User: Which surface of the cell shape determination protein CcmA, from Gammaproteobacteria, does this 71-residue minibinder cover?

Target: MLDKLLKKFKNKKTTRIDSLIGQNTEIQGEIKFSGGVHIDGKIKGKVIGENDGSSLLSQSEYGEIEGEVSSPYVVINGVVNGDVHASRHVELLSNAKIKGNVYYNLVELAVGAEVNGKLVHTPAKPDEEVGLELNYNEVSE

Starting binder: GKIKRIEIKFPSPEMTQSEIKELFKEYLDEEKLKEFMDLLEKNGKLRIEPEVEEDEETGEPIYTFYFEVEE

This is the structural model for those sequences.
Amino acid sequence: MLDKLLKKFKNKKTTRIDSLIGQNTEIQGEIKFSGGVHIDGKIKGKVIGENDGSSLLSQSEYGEIEGEVSSPYVVINGVVNGDVHASRHVELLSNAKIKGNVYYNLVELAVGAEVNGKLVHTPAKPDEEVGLELNYNEVSE
Amino acid sequence: GKIKRIEIKFPSPEMTQSEIKELFKEYLDEEKLKEFMDLLEKNGKLRIEPEVEEDEETGEPIYTFYFEVEE
């Protein structure tokens, strides 16, 4: 699983897994991260990646998340009871079982992925660092 | 030839998987639908990347959904 994910992102933006939450681990509370996190364990709470255009949340078929998920890039292959917010790209793999809504800019659905909720398109926000061309021309601030 | 991409205009940014399936049945005849679903099962992923435009007359959003089989 992890090896395939690293190979998948090798030729795109380089995204590394910086943290691994193992299968025998349960966390209650809020996880905030930047960079890459891979979840094989159980989370009861929120998993929130930095809104930096590159942070990645990855969940294996062993992972269980009860709560909300938010990150620019999200890969789901397990159970999520809650909403998923992926501001750039979400991939739902064959074992994904989501009870909630998926808010996405771009989504890929593998055969077998289940979303018991709505797939909601939310266009990528204007670049906050650069701004849209219209905002870029408003330099009076 | 094989259909790898479907373009559908839809009045909402929201869809369920059931609504997507019904839209495919509405836009494709049985032969084309089977071909698309077979291709999807062989290649494994359905990519969805909507575009939103503003209607020049009304100012209301127009959503175009691109459904593509990822290889």

Expert: Mainly the strands and loops from Tyr104 to His121. Binder Gly44, Leu46 and Ile48 form backbone hydrogen bonds with target Val111, Leu109 and Val107, while binder Pro13 and Met15 pair likewise with target His121 and Leu119. All structures and changes in binding here are computed, not measured.

User: With that binder as the template, what do Pro13 to Leu and Leu40 to Met do?

Expert: Predicted binding is greatly reduced. In the loop, Leu13 keeps the backbone bond to target His121 and adds packing there, while Met40 in the second helix only grazes target Val111, as leucine does. These contacts don't explain the loss, though proline's rigidity may matter.

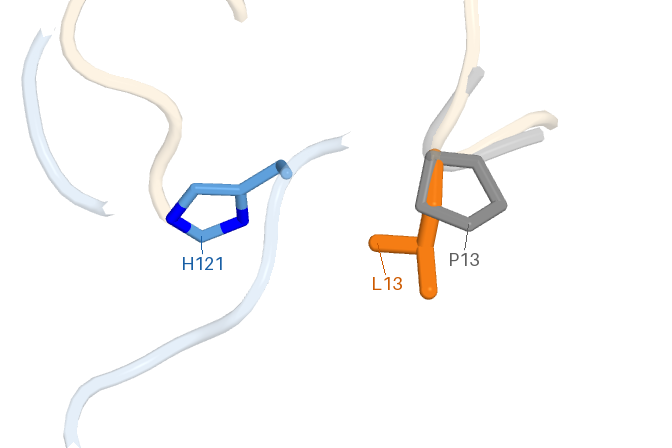
Pro13 to Leu by target His121, with the old side chain gray, the new orange and the target blue. Dashes in these pictures mark polar contacts in a single prediction; the text follows the consensus of the predictions, so the two can differ.

User: What about Arg47 to Tyr with Pro50 to Asp?

Expert: The modelled interface deteriorates sharply. In the template's second strand, Arg47 lies against target Leu106 and Glu108, and Pro50 against target Tyr104 and His121. This design cannot be placed reliably, so its contacts are unknown; partly burying aspartate's charge may be costly.

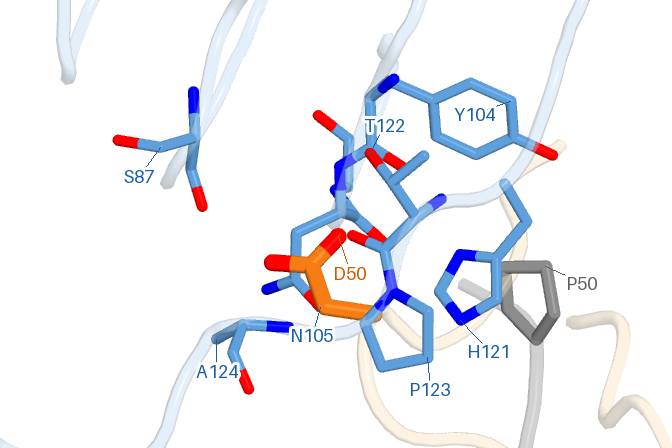
Pro50 to Asp, overlaid on the template's pose near target Tyr104 and His121.

User: Met15 to Phe and Pro50 to Ser?

Expert: The predicted effect is negative. Phe15 keeps the backbone bond to target Leu119 and also rests against it, but Ser50 touches only target His121, losing Tyr104. Either swap could be responsible.

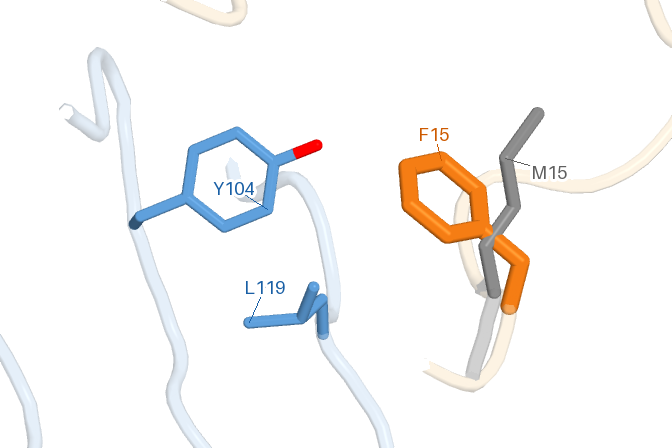
Met15 to Phe, with target Tyr104 and Leu119.

User: And Arg47 to Tyr with Pro50 to His?

Expert: Predicted binding falls steeply. No dependable pose shows what replaces the strand's original packing. Both designs containing Tyr47 fare badly, but both also alter position 50, so the cause stays open.

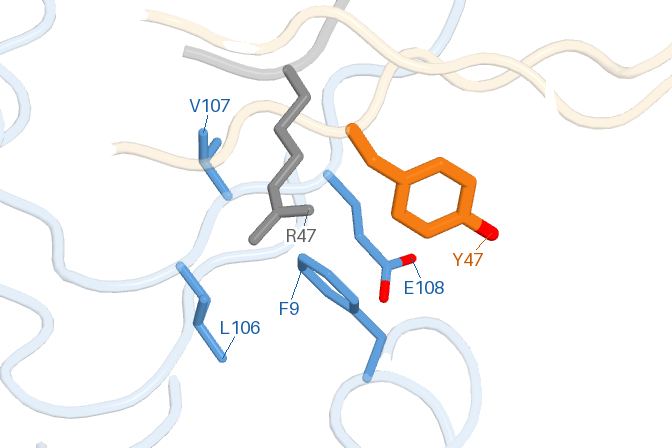
Arg47 to Tyr, with target Leu106, Val107 and Glu108.

User: How about Lys45 to Trp and Ile48 to Asn?

Expert: The predicted effect is strongly negative, and the pose uncertain. In the template, Lys45 forms a salt bridge with target Glu91, and Ile48 nestles against target Tyr104 and Val107. Losing the charge, or putting a polar amide on that hydrophobic patch, could explain it.

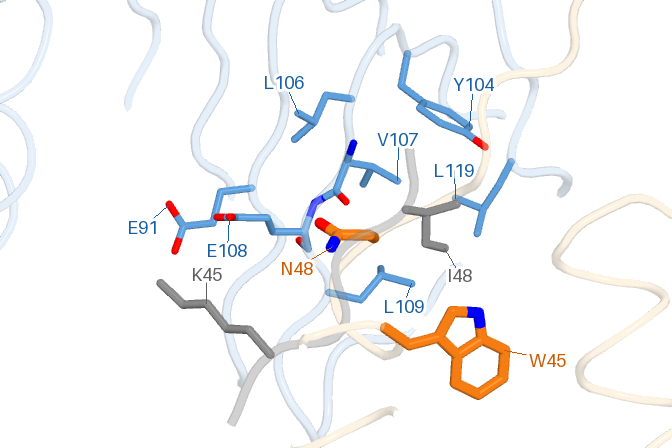
Lys45 to Trp and Ile48 to Asn, overlaid on the template's pose near target Glu91, Tyr104 and Val107.

User: Glu14 to Arg with Met15 to Asp?

Expert: Predicted binding is much reduced, with no trustworthy placement. The template's Glu14 forms a salt bridge with target Lys118. Arginine would bring like charges together, and Asp15 would put a charge beside the target's hydrophobic Leu119; either might hurt.

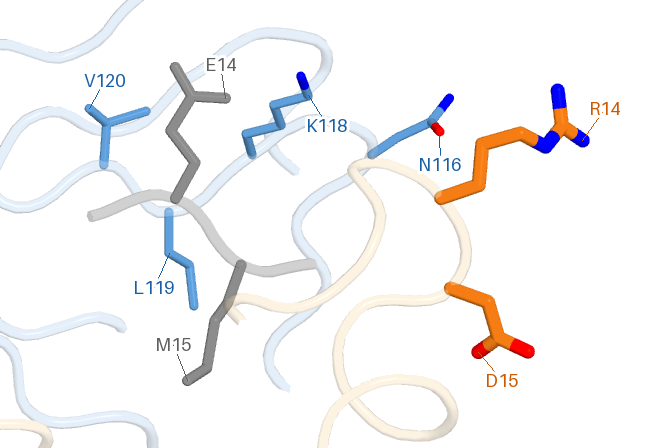
Glu14 to Arg and Met15 to Asp, overlaid on the template's pose near target Lys118 and Leu119.

User: What about Gln17 to Ile and Pro50 to Ala?

Expert: Predicted binding is improved, and this design becomes the template. In the first helix, Gln17's hydrogen bonds to the backbone of target Ala113 and Val115 give way to Ile17 packing against Val115. Ala50 loses target Tyr104 but keeps His121, which binder Phe65 now also contacts. Compact hydrophobic groups may suit both spots, though neither swap is tested alone.

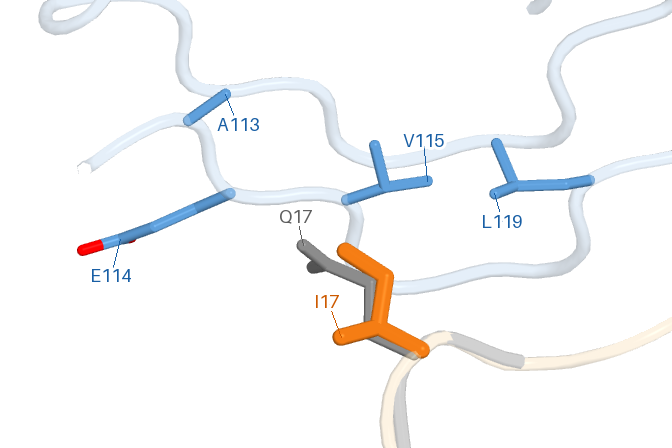
Gln17 to Ile, with target Ala113 and Val115.

User: Ile17 to Met and Ala50 to Tyr?

Expert: The modelled interface deteriorates severely, leaving no reliable pose. Tyrosine may be too bulky where alanine meets target His121, and flexible methionine may fit target Val115 less well than isoleucine.

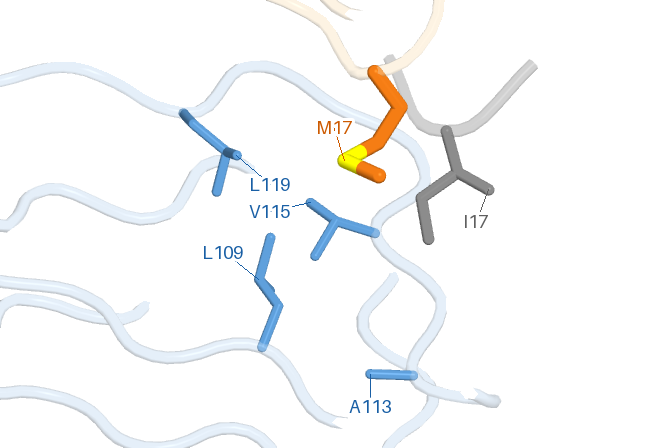
Ile17 to Met, with target Leu109, Val115 and Leu119.

User: What do Lys21 to Val and Phe65 to His do?

Expert: They reduce predicted binding. Binder position 21 has no lasting target contact either way. In the third strand, His65 gives up phenylalanine's packing against target His121 and only brushes Tyr104, while binder Lys45 loses packing against target Glu91 and Leu109.

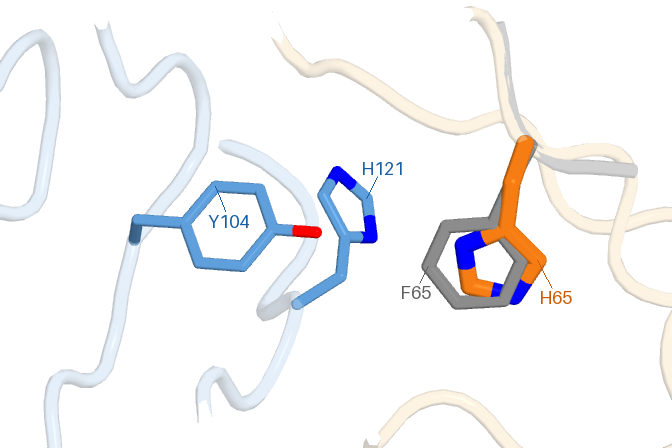
Phe65 to His, with target Tyr104 and His121.

User: And Phe65 to His with Glu41 to Met?

Expert: The predicted effect is again negative. Met41 settles against target Val111, which glutamate hardly reaches, but position 65 loses target His121, and binder Lys45 and Leu46 shed some packing. The shared His65 is the likely, though unproven, cause.

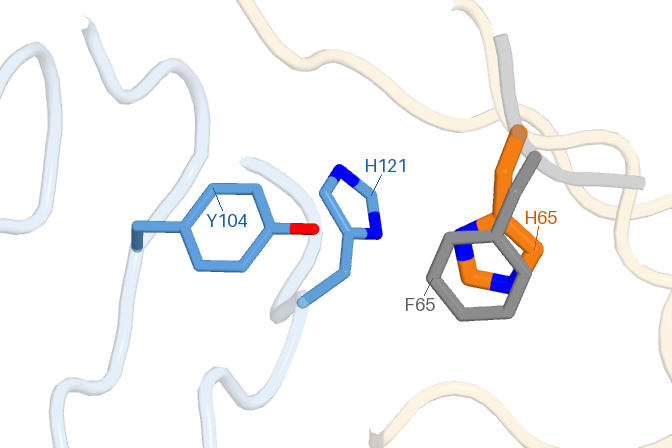
Phe65 to His beside target Tyr104 and His121.

User: Glu14 to Gln and Ile17 to Phe?

Expert: Predicted binding is reduced. Gln14 still lies against target Lys118 and Val120 but cannot form the salt bridge. Phe17 reaches beyond target Val115 to Leu109, Glu114 and Leu119, while binder Lys45 loses some packing. Touching more residues need not mean a better fit.

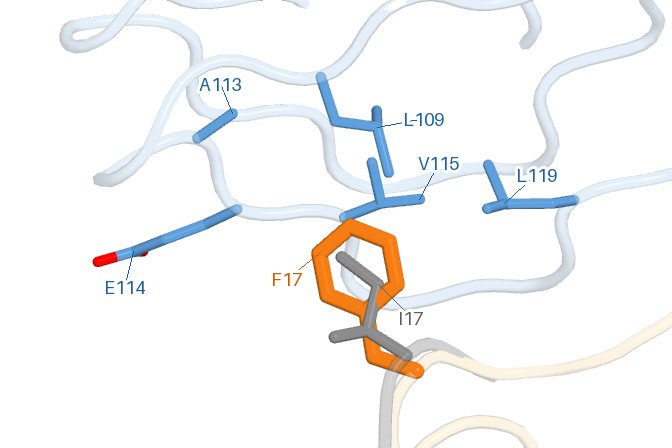
Ile17 to Phe, with target Leu109, Glu114, Val115 and Leu119.

User: How about Glu14 to Asp and Leu46 to Pro?

Expert: The predicted effect is heavily negative, and no credible pose emerges. Proline lacks the amide hydrogen used in strand pairing, so it probably disrupts Leu46's backbone pairing with target Leu109. The shorter Asp14 may also reach target Lys118 less easily.

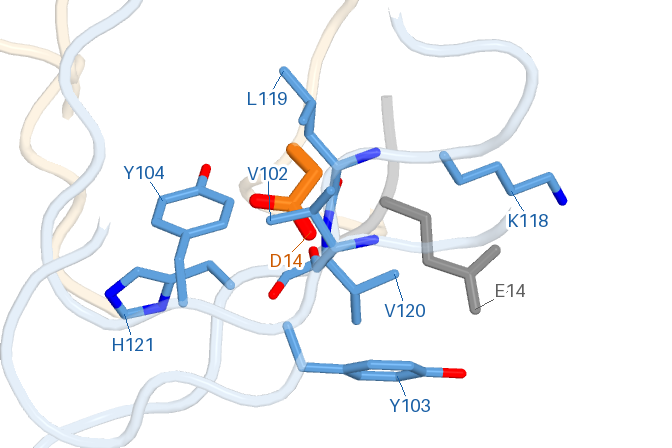
Glu14 to Asp, overlaid on the template's pose near target Lys118 and Val120.

User: Lys2 to Pro and Lys25 to Arg?

Expert: The modelled interface improves, making this the template. Neither position, in a loop and the first helix respectively, holds a target contact before or after, and binder Lys45 and Leu46 even lose some packing. The contacts don't account for the gain.

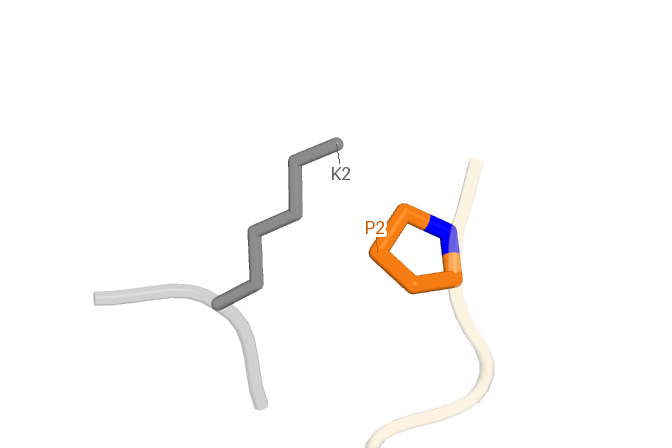
Lys2 to Pro, with the old binder overlaid on the new pose and no target residue nearby.

User: What about Glu54 to Pro and Glu71 to Gln?

Expert: Predicted binding is essentially unchanged, so the template stays. Neither the strand position nor the chain's end engages the target steadily, with old or new side chains.

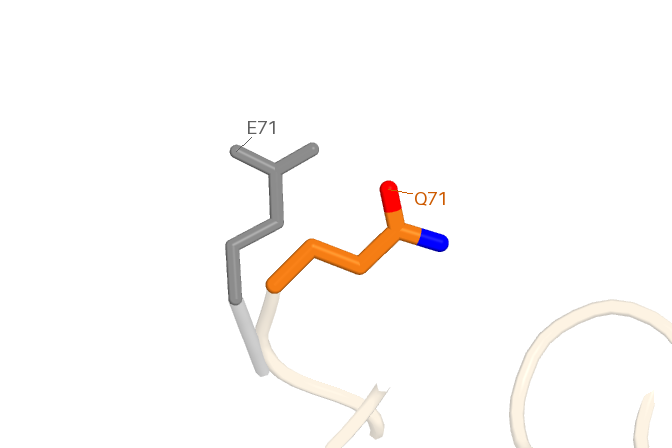
Glu71 to Gln, with no target residue close enough to draw.

User: Glu14 to Lys with Glu41 to Arg?

Expert: The predicted effect is about neutral. Lys14 loses the salt bridge but still leans on target Lys118 and Val120, and Arg41 skims target Val111 as glutamate does. The bridge therefore looks dispensable, shifting suspicion in earlier designs toward Asp15 and Phe17.

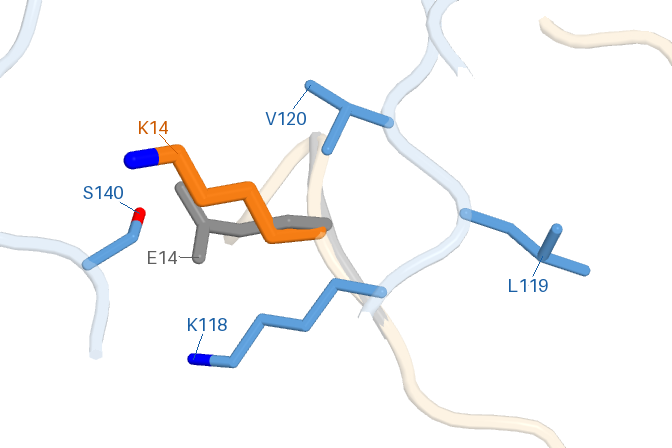
Glu14 to Lys near target Lys118 and Val120, with the old binder overlaid on the new pose.

User: And Arg25 to Lys with Glu70 to Ser?

Expert: Predicted binding holds roughly level, and neither swap is kept. Ser70 replaces a like-charge approach to target Glu108 with a hydrogen bond, and binder Lys45 and Leu46 regain packing against target Leu109. Position 25 still makes no stable contact. Its reversal hints that Pro2 drives the earlier gain, unless Ser70 masks a loss.

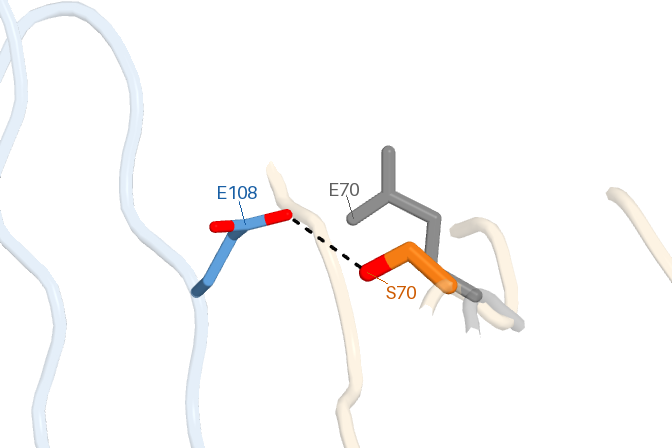
Glu70 to Ser, with target Glu108.

User: Ile20 to Met and Glu49 to Ile?

Expert: Predicted binding stays about the same. Position 20 trades a glancing contact with target Leu119 for one with Leu109, and Ile49 rests on target Leu106 as glutamate does. New contacts with target Leu2, Asp3 and Leu6 may offset binder Phe65 leaving target His121.

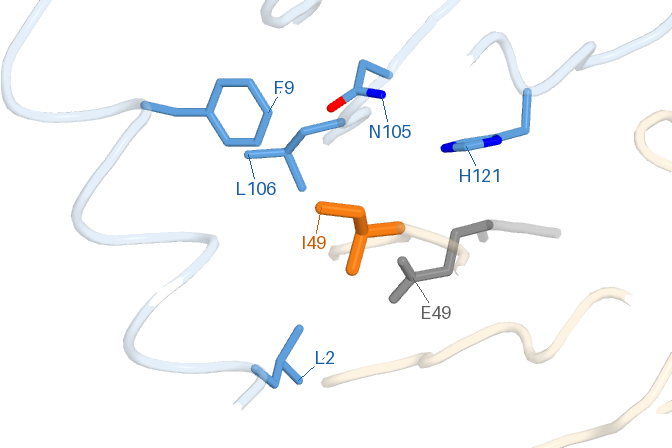
Glu49 to Ile, with target Leu2, Phe9 and Leu106.

User: Which design is best overall?

Expert: The predictions favor the current template, carrying Lys2 to Pro, Gln17 to Ile, Lys25 to Arg and Pro50 to Ala: GPIKRIEIKFPSPEMTISEIKELFREYLDEEKLKEFMDLLEKNGKLRIEAEVEEDEETGEPIYTFYFEVEE

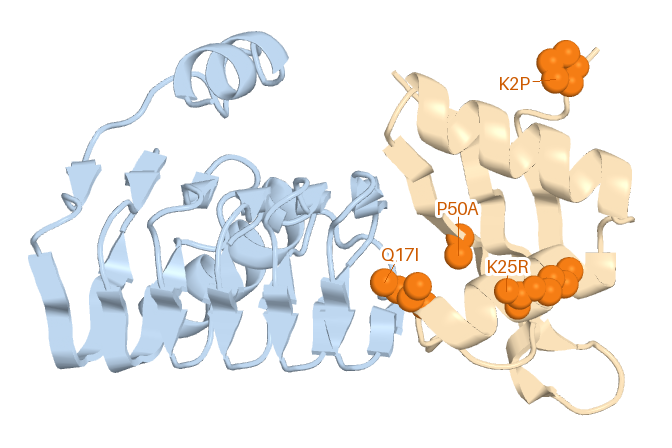
The final complex, target pale blue and binder pale orange, with changed side chains as orange spheres.

User: So what does this target want from a binder?

Expert: The predictions favor backbone pairing through binder positions 13, 15, 44, 46 and 48, surrounded by modest hydrophobic packing. That means binder Ile17 on target Val115, Ile48 on target Tyr104 and Val107, and small Ala50 and aromatic Phe65 on target His121. They also favor keeping binder Pro13, Met15 and the long, positive Lys45 and Arg47, which sit by target Glu91 and Glu108. Charge seems less important at binder positions 14, 41, 49 and 70.

Because the swaps come in pairs, individual preferences are inferences. With that caution, the predictions argue against proline at binder position 46, polar or acidic groups at 48 and 15, bulk or charge at 50, phenylalanine at 17 and histidine at 65.